Nanobody variants against Pandoraea ThiS

Target, the thiamine biosynthesis protein ThiS from Pandoraea: MATVTFAPAIQRHVPVDEQRVDGANVQEVLAQCVAQTPALRGYLFNDQGRLRAHVAVFVDGRLIRDRRTLGDALTGASSVYVAQALSGG

Starting nanobody (VHH): EVQLVESGGGVVQPGGSLRLSCAASGFTLSSYAMYWYRQAAGIERELIATILSDGSTYYVDSVKGRFTISRDNSENTMYLQMNSLRAEDTGLYYCARLRPGSIFNLYWGQGTLVTVSS

Structure prediction before any mutation:
């Protein structure tokens, strides 16, 4: 069961706290988060269900490698951090 | 190519049991989260059961305790054991898998019909 935390910028738009969810990879974990908190869907994912370009996902402090498949592997000790990249322009 | 074929649907009386199968090809079933959905007439498809790639299972409240999702990795097949069936369980049952990188676009089977007649 991974721990998923959301940056404050996301929390301003979606009332979501830290979540503990099962999943063997980033795709599964984020799908479980959206199942639990449907309001996350539009803030994190586009209309094709893919991660929005300005949303960053970190596993144990490291940016995920595979944004297209979200296939980065997770363990029961993994910490997942989801942030909206700040727009400079 | 990903293919999912459901089978095992039929007509049963209330209180009866059915076991649905979802035969997968084009991928290793145990490497992905797999889902069962059902659709009653006039209603949107609803997720009813999940098995994650690590084997963890989830159920919606309306089926919890009555339905069991499982898989046989040697057969590349997922199952839904449905017990204590009720009239409201009548519908078309689909297995599904997420498309890569998407959290809500799915590969679907064609469905198998379950009718619980009183």
């Amino acid at each position: 069961m991974a721990t998923v935390t959301f940056a404050p910028a996301i929390q301003r738009h979606v009332p979501v706290d830290e979540q503990r969810v099962d999943g063997a990879n980033v795709q599964e974990v984020l799908a479980q988060c959206v199942a639990q908190t449907p309001a996350l869907r539009g803030y994190l994912f586009n209309d094709q269900g893919r991660l929005r370009a300005h949303v960053a996902v970190f596993v144990d402090g490291r940016l995920i490698r595979d944004r297209r498949t979200l296939g980065d592997a997770l363990t029961g000790a993994s910490s997942v951090y989801v942030a909206q990249a700040l727009s400079g322009g | 190519e990903v293919q999912l074929v459901e089978s095992g649907g039929g007509v049963v009386q209330p209180g009866g049991s059915l076991r649905l199968s979802c035969a997968a090809s084009g991928f290793t079933l145990s490497s992905y989260a797999m889902y069962w959905y059902r659709q009653a007439a006039g209603i949107e498809r609803e997720l009813i059961a999940t098995i994650l790639s690590d084997g963890s299972t989830y159920y919606v409240d309306s089926v919890k305790g009555r339905f069991t999702i499982s898989r046989d990795n040697s057969e590349n097949t997922m199952y839904l054991q449905m017990n204590s069936l009720r009239a409201e369980d009548t519908g078309l049952y689909y297995c599904a898998r997420l498309r890569p990188g998407s959290i809500f676009n799915l590969y679907w089977g064609q469905g198998t019909l379950v009718t619980v007649s009183s």

Numbering is sequential along each chain and follows no antibody scheme. The target site includes a helix face from Gln27 to Gln36, the preceding loop at Asp22, the stretch from Arg41 to Arg50, and a loop around Thr69. Initially, the binder's CDR1 and CDR2 face the target's acidic Asp22 and Glu28, while CDR3 reaches between the helix and the target's Gly49 loop. All structures and binding changes here are a computational model's predictions, with nothing measured. Each design is compared with the current lead, at first the starting nanobody. Edits always name binder residues.

Design 1. The Pro100Asp variant shows reduced predicted binding. In CDR3, Pro100 rests against target Thr69. Aspartate replaces a ring that restrains the backbone with a charged side chain, which may unsettle the loop, but the variant cannot be placed reliably on the target.

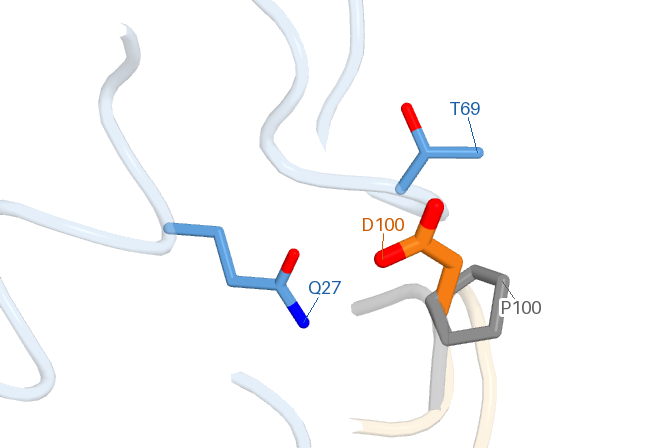
Pro100Asp overlaid on the earlier pose, with the old side chain gray, the new one orange, and target Gln27 and Thr69 blue. Throughout, dashed lines are the polar contacts of just the one model drawn; the text follows the consensus of the predictions, so the two can differ.

Design 2. With Gly101Asn, binding is expected to decrease relative to the current lead. Gly101 in CDR3 shares a backbone hydrogen bond with target Thr69. The asparagine variant has no dependable binding geometry; possibly this turn needs glycine's flexibility or small size.

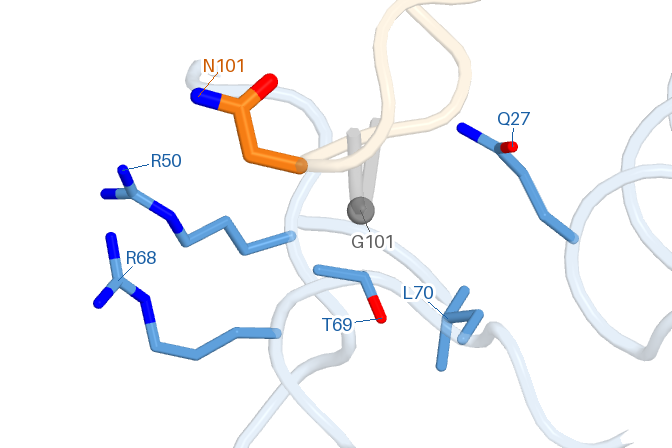
Gly101Asn near target Gln27, Arg50 and Thr69.

Design 3. The Tyr58Trp variant's predicted grip is looser than before. Tyr58 in CDR2 lies against target Asp22 and hydrogen bonds to it. Tryptophan is bulkier and lacks the hydroxyl, either of which could matter, though its own contacts remain uncertain.

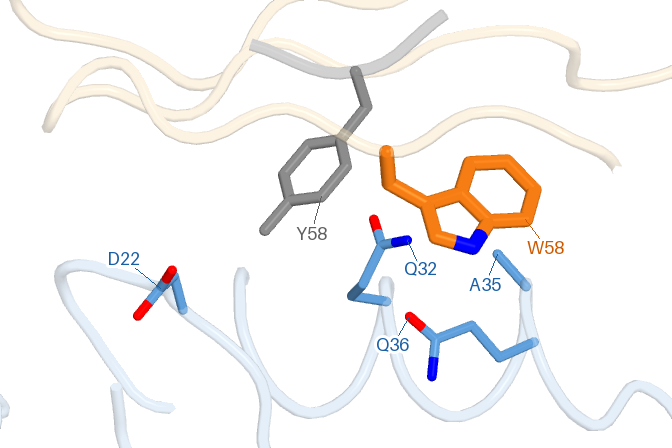
Tyr58Trp with target Asp22, Gln32, Ala35 and Gln36.

Design 4. For Ala33Lys, the computed binding outlook is likely negative. Ala33 in CDR1 touches target Glu28 and bonds to it through the backbone. Lysine could in principle pair with that acid, yet no convincing complex emerges, suggesting too little room for a long side chain.

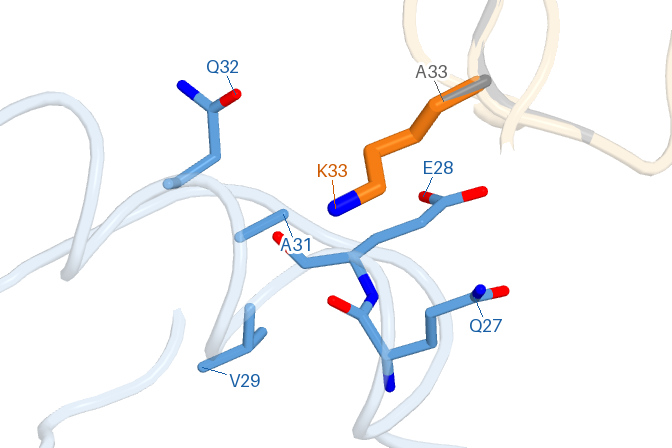
Ala33Lys overlaid on the earlier pose, beside target Gln27, Glu28 and Gln32.

Design 5. The Phe104Met variant shows weaker modelled binding. In CDR3, Phe104 lies across target Arg41, Asp47, Gln48 and Gly49. The variant's placement is unresolved, but flexible methionine, although hydrophobic, may cover this surface less well than a flat ring.

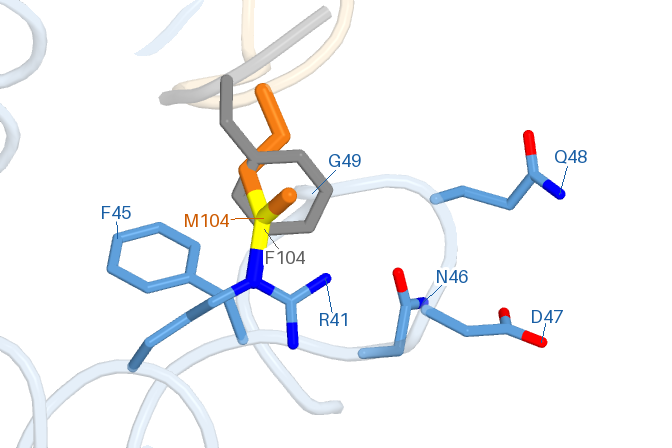
Phe104Met with target Arg41 and Phe45 through Gly49.

Design 6. Once Leu52Phe is made, binding is expected to increase. Leu52 in CDR2 contacts target Asp22 and Gln32; phenylalanine keeps both and adds Gly23 and Glu28. Binder Thr50 now touches and hydrogen bonds to target Gln32, binder Leu47 meets target Ala35, and binder Asp54 no longer sits close to the like charge of target Asp22. These gains appear to outweigh the lost hydrogen bonds from binder Ala33 and Tyr58. The edit is carried forward in the current lead.

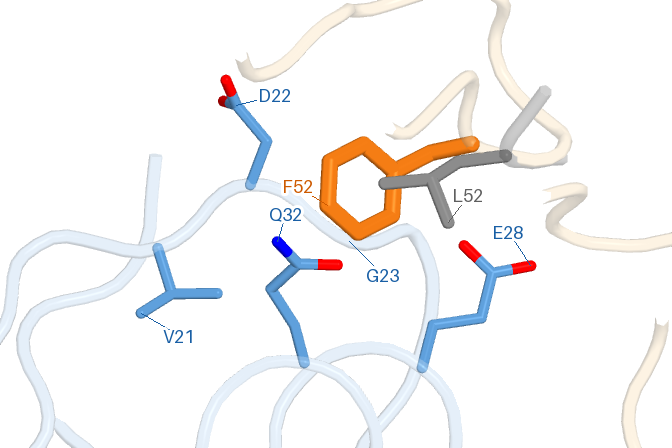
Leu52Phe with target Asp22, Gly23, Glu28 and Gln32.

Design 7. The Ile103Val variant's predicted grip is much tighter than before. In the current lead, CDR3's Ile103 contacts target Ala31, Val34 and Phe45. Valine, one carbon smaller, trades Val34 for Leu30 and keeps the backbone hydrogen bond to target Gly49. Binder Phe104 gains target Val34 and Asp47, and binder Asp54 reaches target Ala24, while binder Leu47, Thr50 and Tyr58 lose some packing. The smaller side chain may let the loop seat better. The current lead now carries Leu52Phe + Ile103Val.

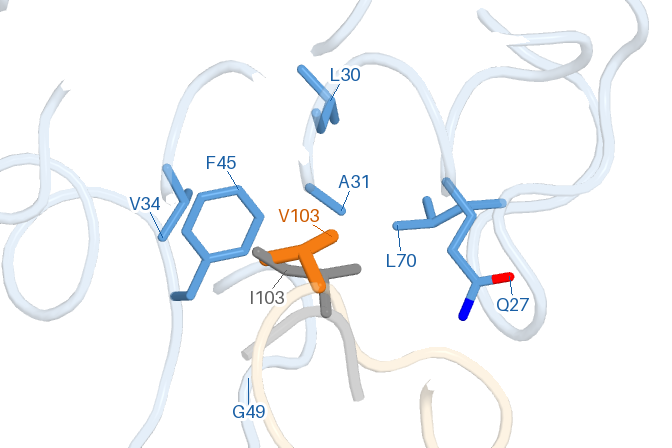
Ile103Val among target Leu30, Ala31, Val34, Phe45 and Gly49.

Design 8. For Phe104Glu, the predicted binding outlook is strongly negative. The binder's ring now spans target Val34, Arg41, Phe45 and Asp47 through Gly49. Glutamate forms a salt bridge with Arg41 but gives up the rest, and binder Ser102 and Val103 lose their hydrogen bonds to target Gln48 and Gly49. A charge pair apparently cannot replace that broad packing.

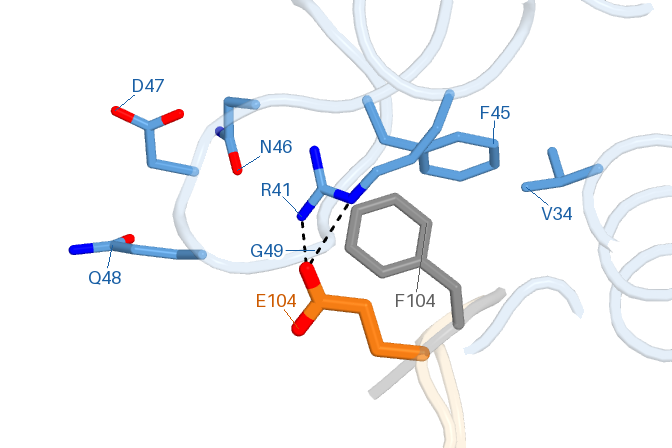
Phe104Glu with target Val34, Arg41 and Phe45 through Gly49.

Design 9. The Tyr35Gly variant shows greatly reduced predicted binding. Tyr35 in CDR1 only grazes target Ala31 and Gln32, so its direct contacts do not explain the drop. The glycine variant finds no clear position on the target, perhaps because the ring supports the binder's own loops.

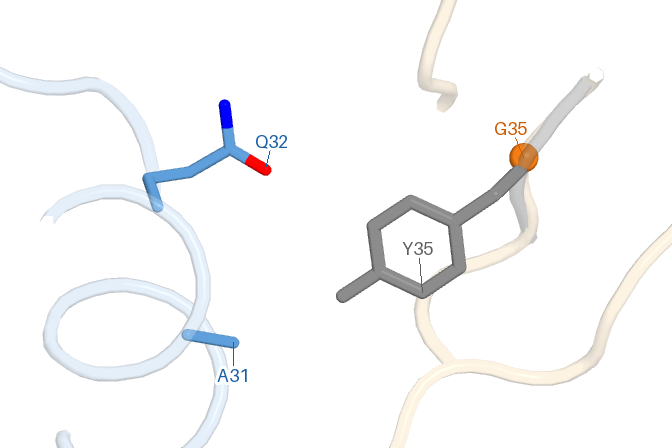
Tyr35Gly overlaid on the earlier pose, near target Ala31 and Gln32.

Design 10. With Phe104Leu, binding is expected to fall far below the current lead's. Leucine stays nonpolar but lacks the aromatic face that covers the patch between target Val34, Arg41 and the Gly49 loop. No trustworthy complex results, which suggests, as with methionine, that hydrophobicity alone is insufficient.

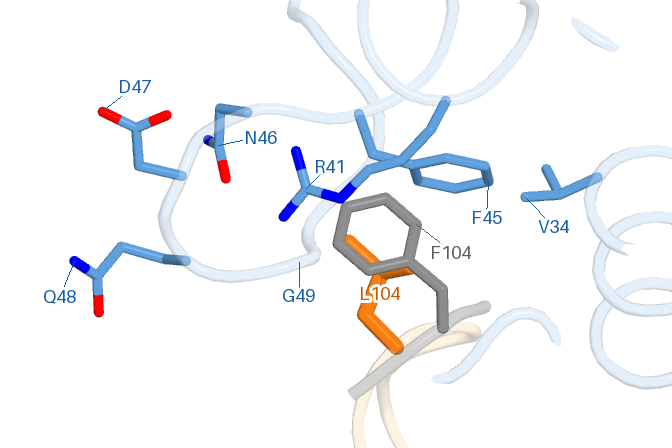
Phe104Leu beside target Val34, Arg41 and Phe45 through Gly49.

Design 11. The Val103Leu variant's modelled grip is much looser than before. Leucine keeps valine's contacts and adds target Gln27 and Leu70. However, binder Ser102 shifts its hydrogen bond from the backbone of target Gln48 to that of Gly49 and loses its packing there, while binder Asp54 leaves target Ala24. The extra bulk may displace neighbouring residues even as it touches more of the target.

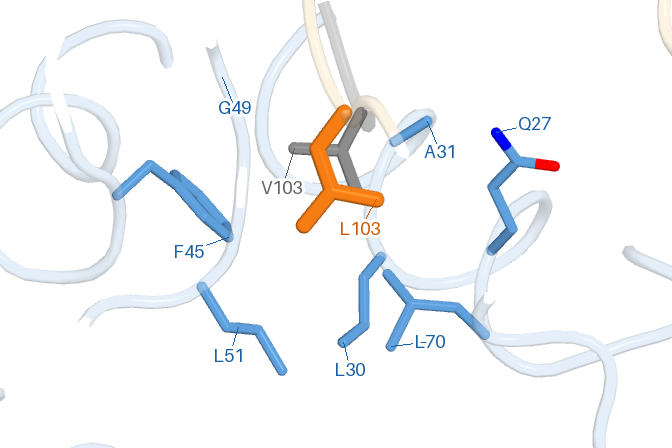
Val103Leu among target Gln27, Leu30, Ala31, Phe45 and Leu70.

Design 12. For Thr50Ser, the computed binding outlook is likely neutral. Thr50 in CDR2 hydrogen bonds to target Gln32, whereas serine hardly reaches it. That bond therefore seems to contribute little. The current lead keeps threonine.

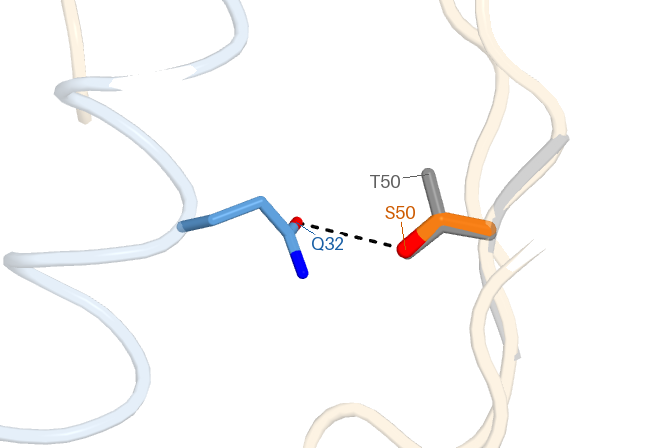
Thr50Ser beside target Gln32.

Design 13. The Ala33Arg variant shows sharply reduced predicted binding. Alanine sits against target Glu28, and with arginine the complex is poorly defined. As with lysine, crowding probably outweighs any attraction to the acid.

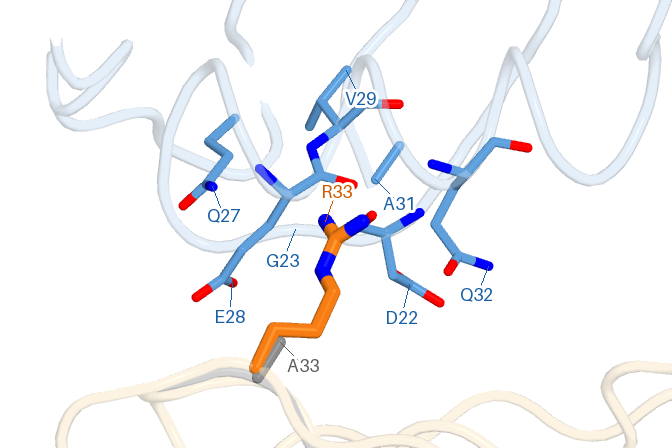
Ala33Arg overlaid on the earlier pose, near target Asp22, Glu28 and Gln32.

Design 14. Once Leu98Ile is made, binding is expected to decrease greatly. Leu98 in CDR3 leans on Gln27 and Ala31 of the target helix. Isoleucine has the same size but branches nearer the backbone, which may spoil the fit or the loop's shape; its contacts cannot be assigned.

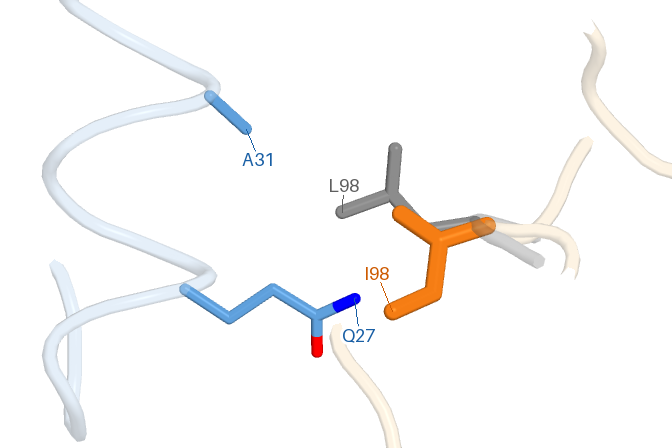
Leu98Ile overlaid on the earlier pose, with target Gln27 and Ala31.

Design 15. The Val103Tyr variant's predicted grip is far looser than before. Valine occupies the nonpolar pocket of target Leu30, Ala31 and Phe45. Tyrosine yields no settled arrangement, and its large, polar-tipped ring is probably too much for a pocket that already disfavors leucine.

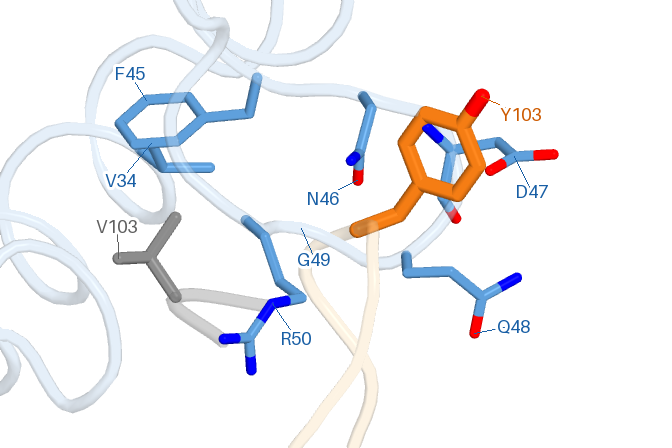
Val103Tyr overlaid on the earlier pose, with target Val34 and Phe45 through Arg50.

Design 16. For Phe104Asp, the modelled binding outlook is strongly negative. Like glutamate, aspartate makes a salt bridge to target Arg41 and abandons the ring's other contacts. Binder Ser102 and Asn105 also lose their hydrogen bonds to target Gln48, again suggesting that the ring steadies its neighbours.

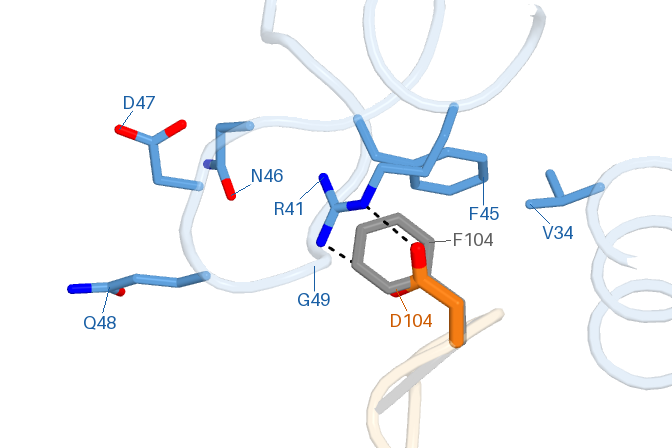
Phe104Asp with target Val34, Arg41 and Phe45 through Gly49.

Design 17. The Tyr32Phe variant shows essentially unchanged predicted binding. Either ring at this CDR1 position merely brushes target Glu28, so the hydroxyl appears dispensable. The current lead keeps tyrosine.

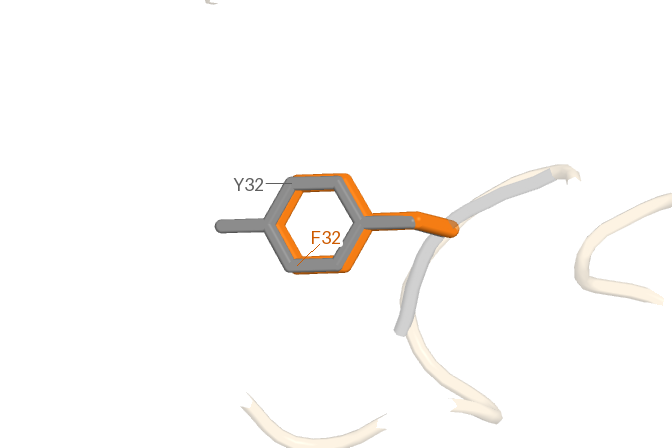
Tyr32Phe, with no target residue close enough to be drawn.

Design 18. With Pro100Ser, binding is expected to drop steeply. In the current lead, the backbone of Pro100 hydrogen bonds to target Arg50. Serine could offer the same carbonyl, yet the variant's placement is uncertain. Together with the aspartate result, this suggests that proline's rigidity shapes CDR3.

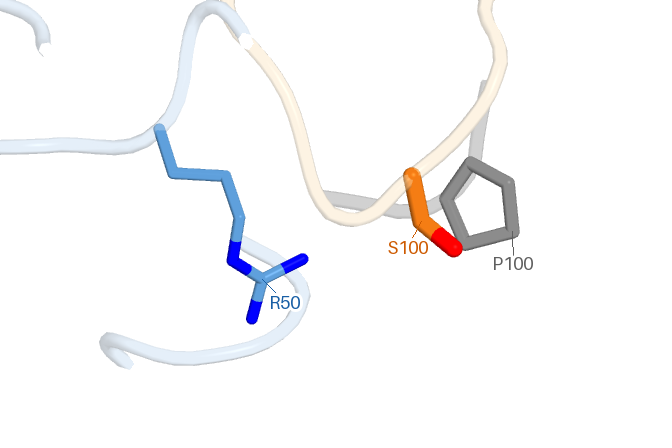
Pro100Ser overlaid on the earlier pose, beside target Arg50.

The best overall is design 7, Leu52Phe + Ile103Val, which has a confidently modelled interface and is predicted to bind far better than the start.

Its sequence: EVQLVESGGGVVQPGGSLRLSCAASGFTLSSYAMYWYRQAAGIERELIATIFSDGSTYYVDSVKGRFTISRDNSENTMYLQMNSLRAEDTGLYYCARLRPGSVFNLYWGQGTLVTVSS

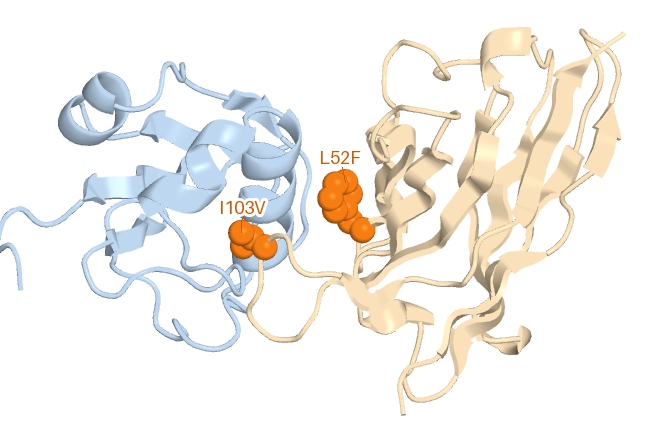
The whole final complex, with the target pale blue, the binder pale orange, and the Leu52Phe + Ile103Val side chains as orange spheres.

Against this target, the predictions favor a CDR3 with compact valine at 103, in the pocket of target Leu30, Ala31 and Phe45, and aromatic phenylalanine at 104, across target Arg41 and the Gly49 loop. They also favor keeping binder Leu98, Pro100 and Gly101, in a loop that hydrogen bonds to target Gln27, Gln48, Gly49 and Arg50. Elsewhere on the binder they prefer phenylalanine at 52 over target Asp22 and Glu28, small alanine at 33, and tyrosine at 35 and 58, while conservative edits at 32 and 50 make little difference. They argue against extra bulk at 103, aliphatic or acidic replacements at 104, and long basic side chains at 33. At the positions tried, close fit is predicted to matter more than pairing with a nearby target charge.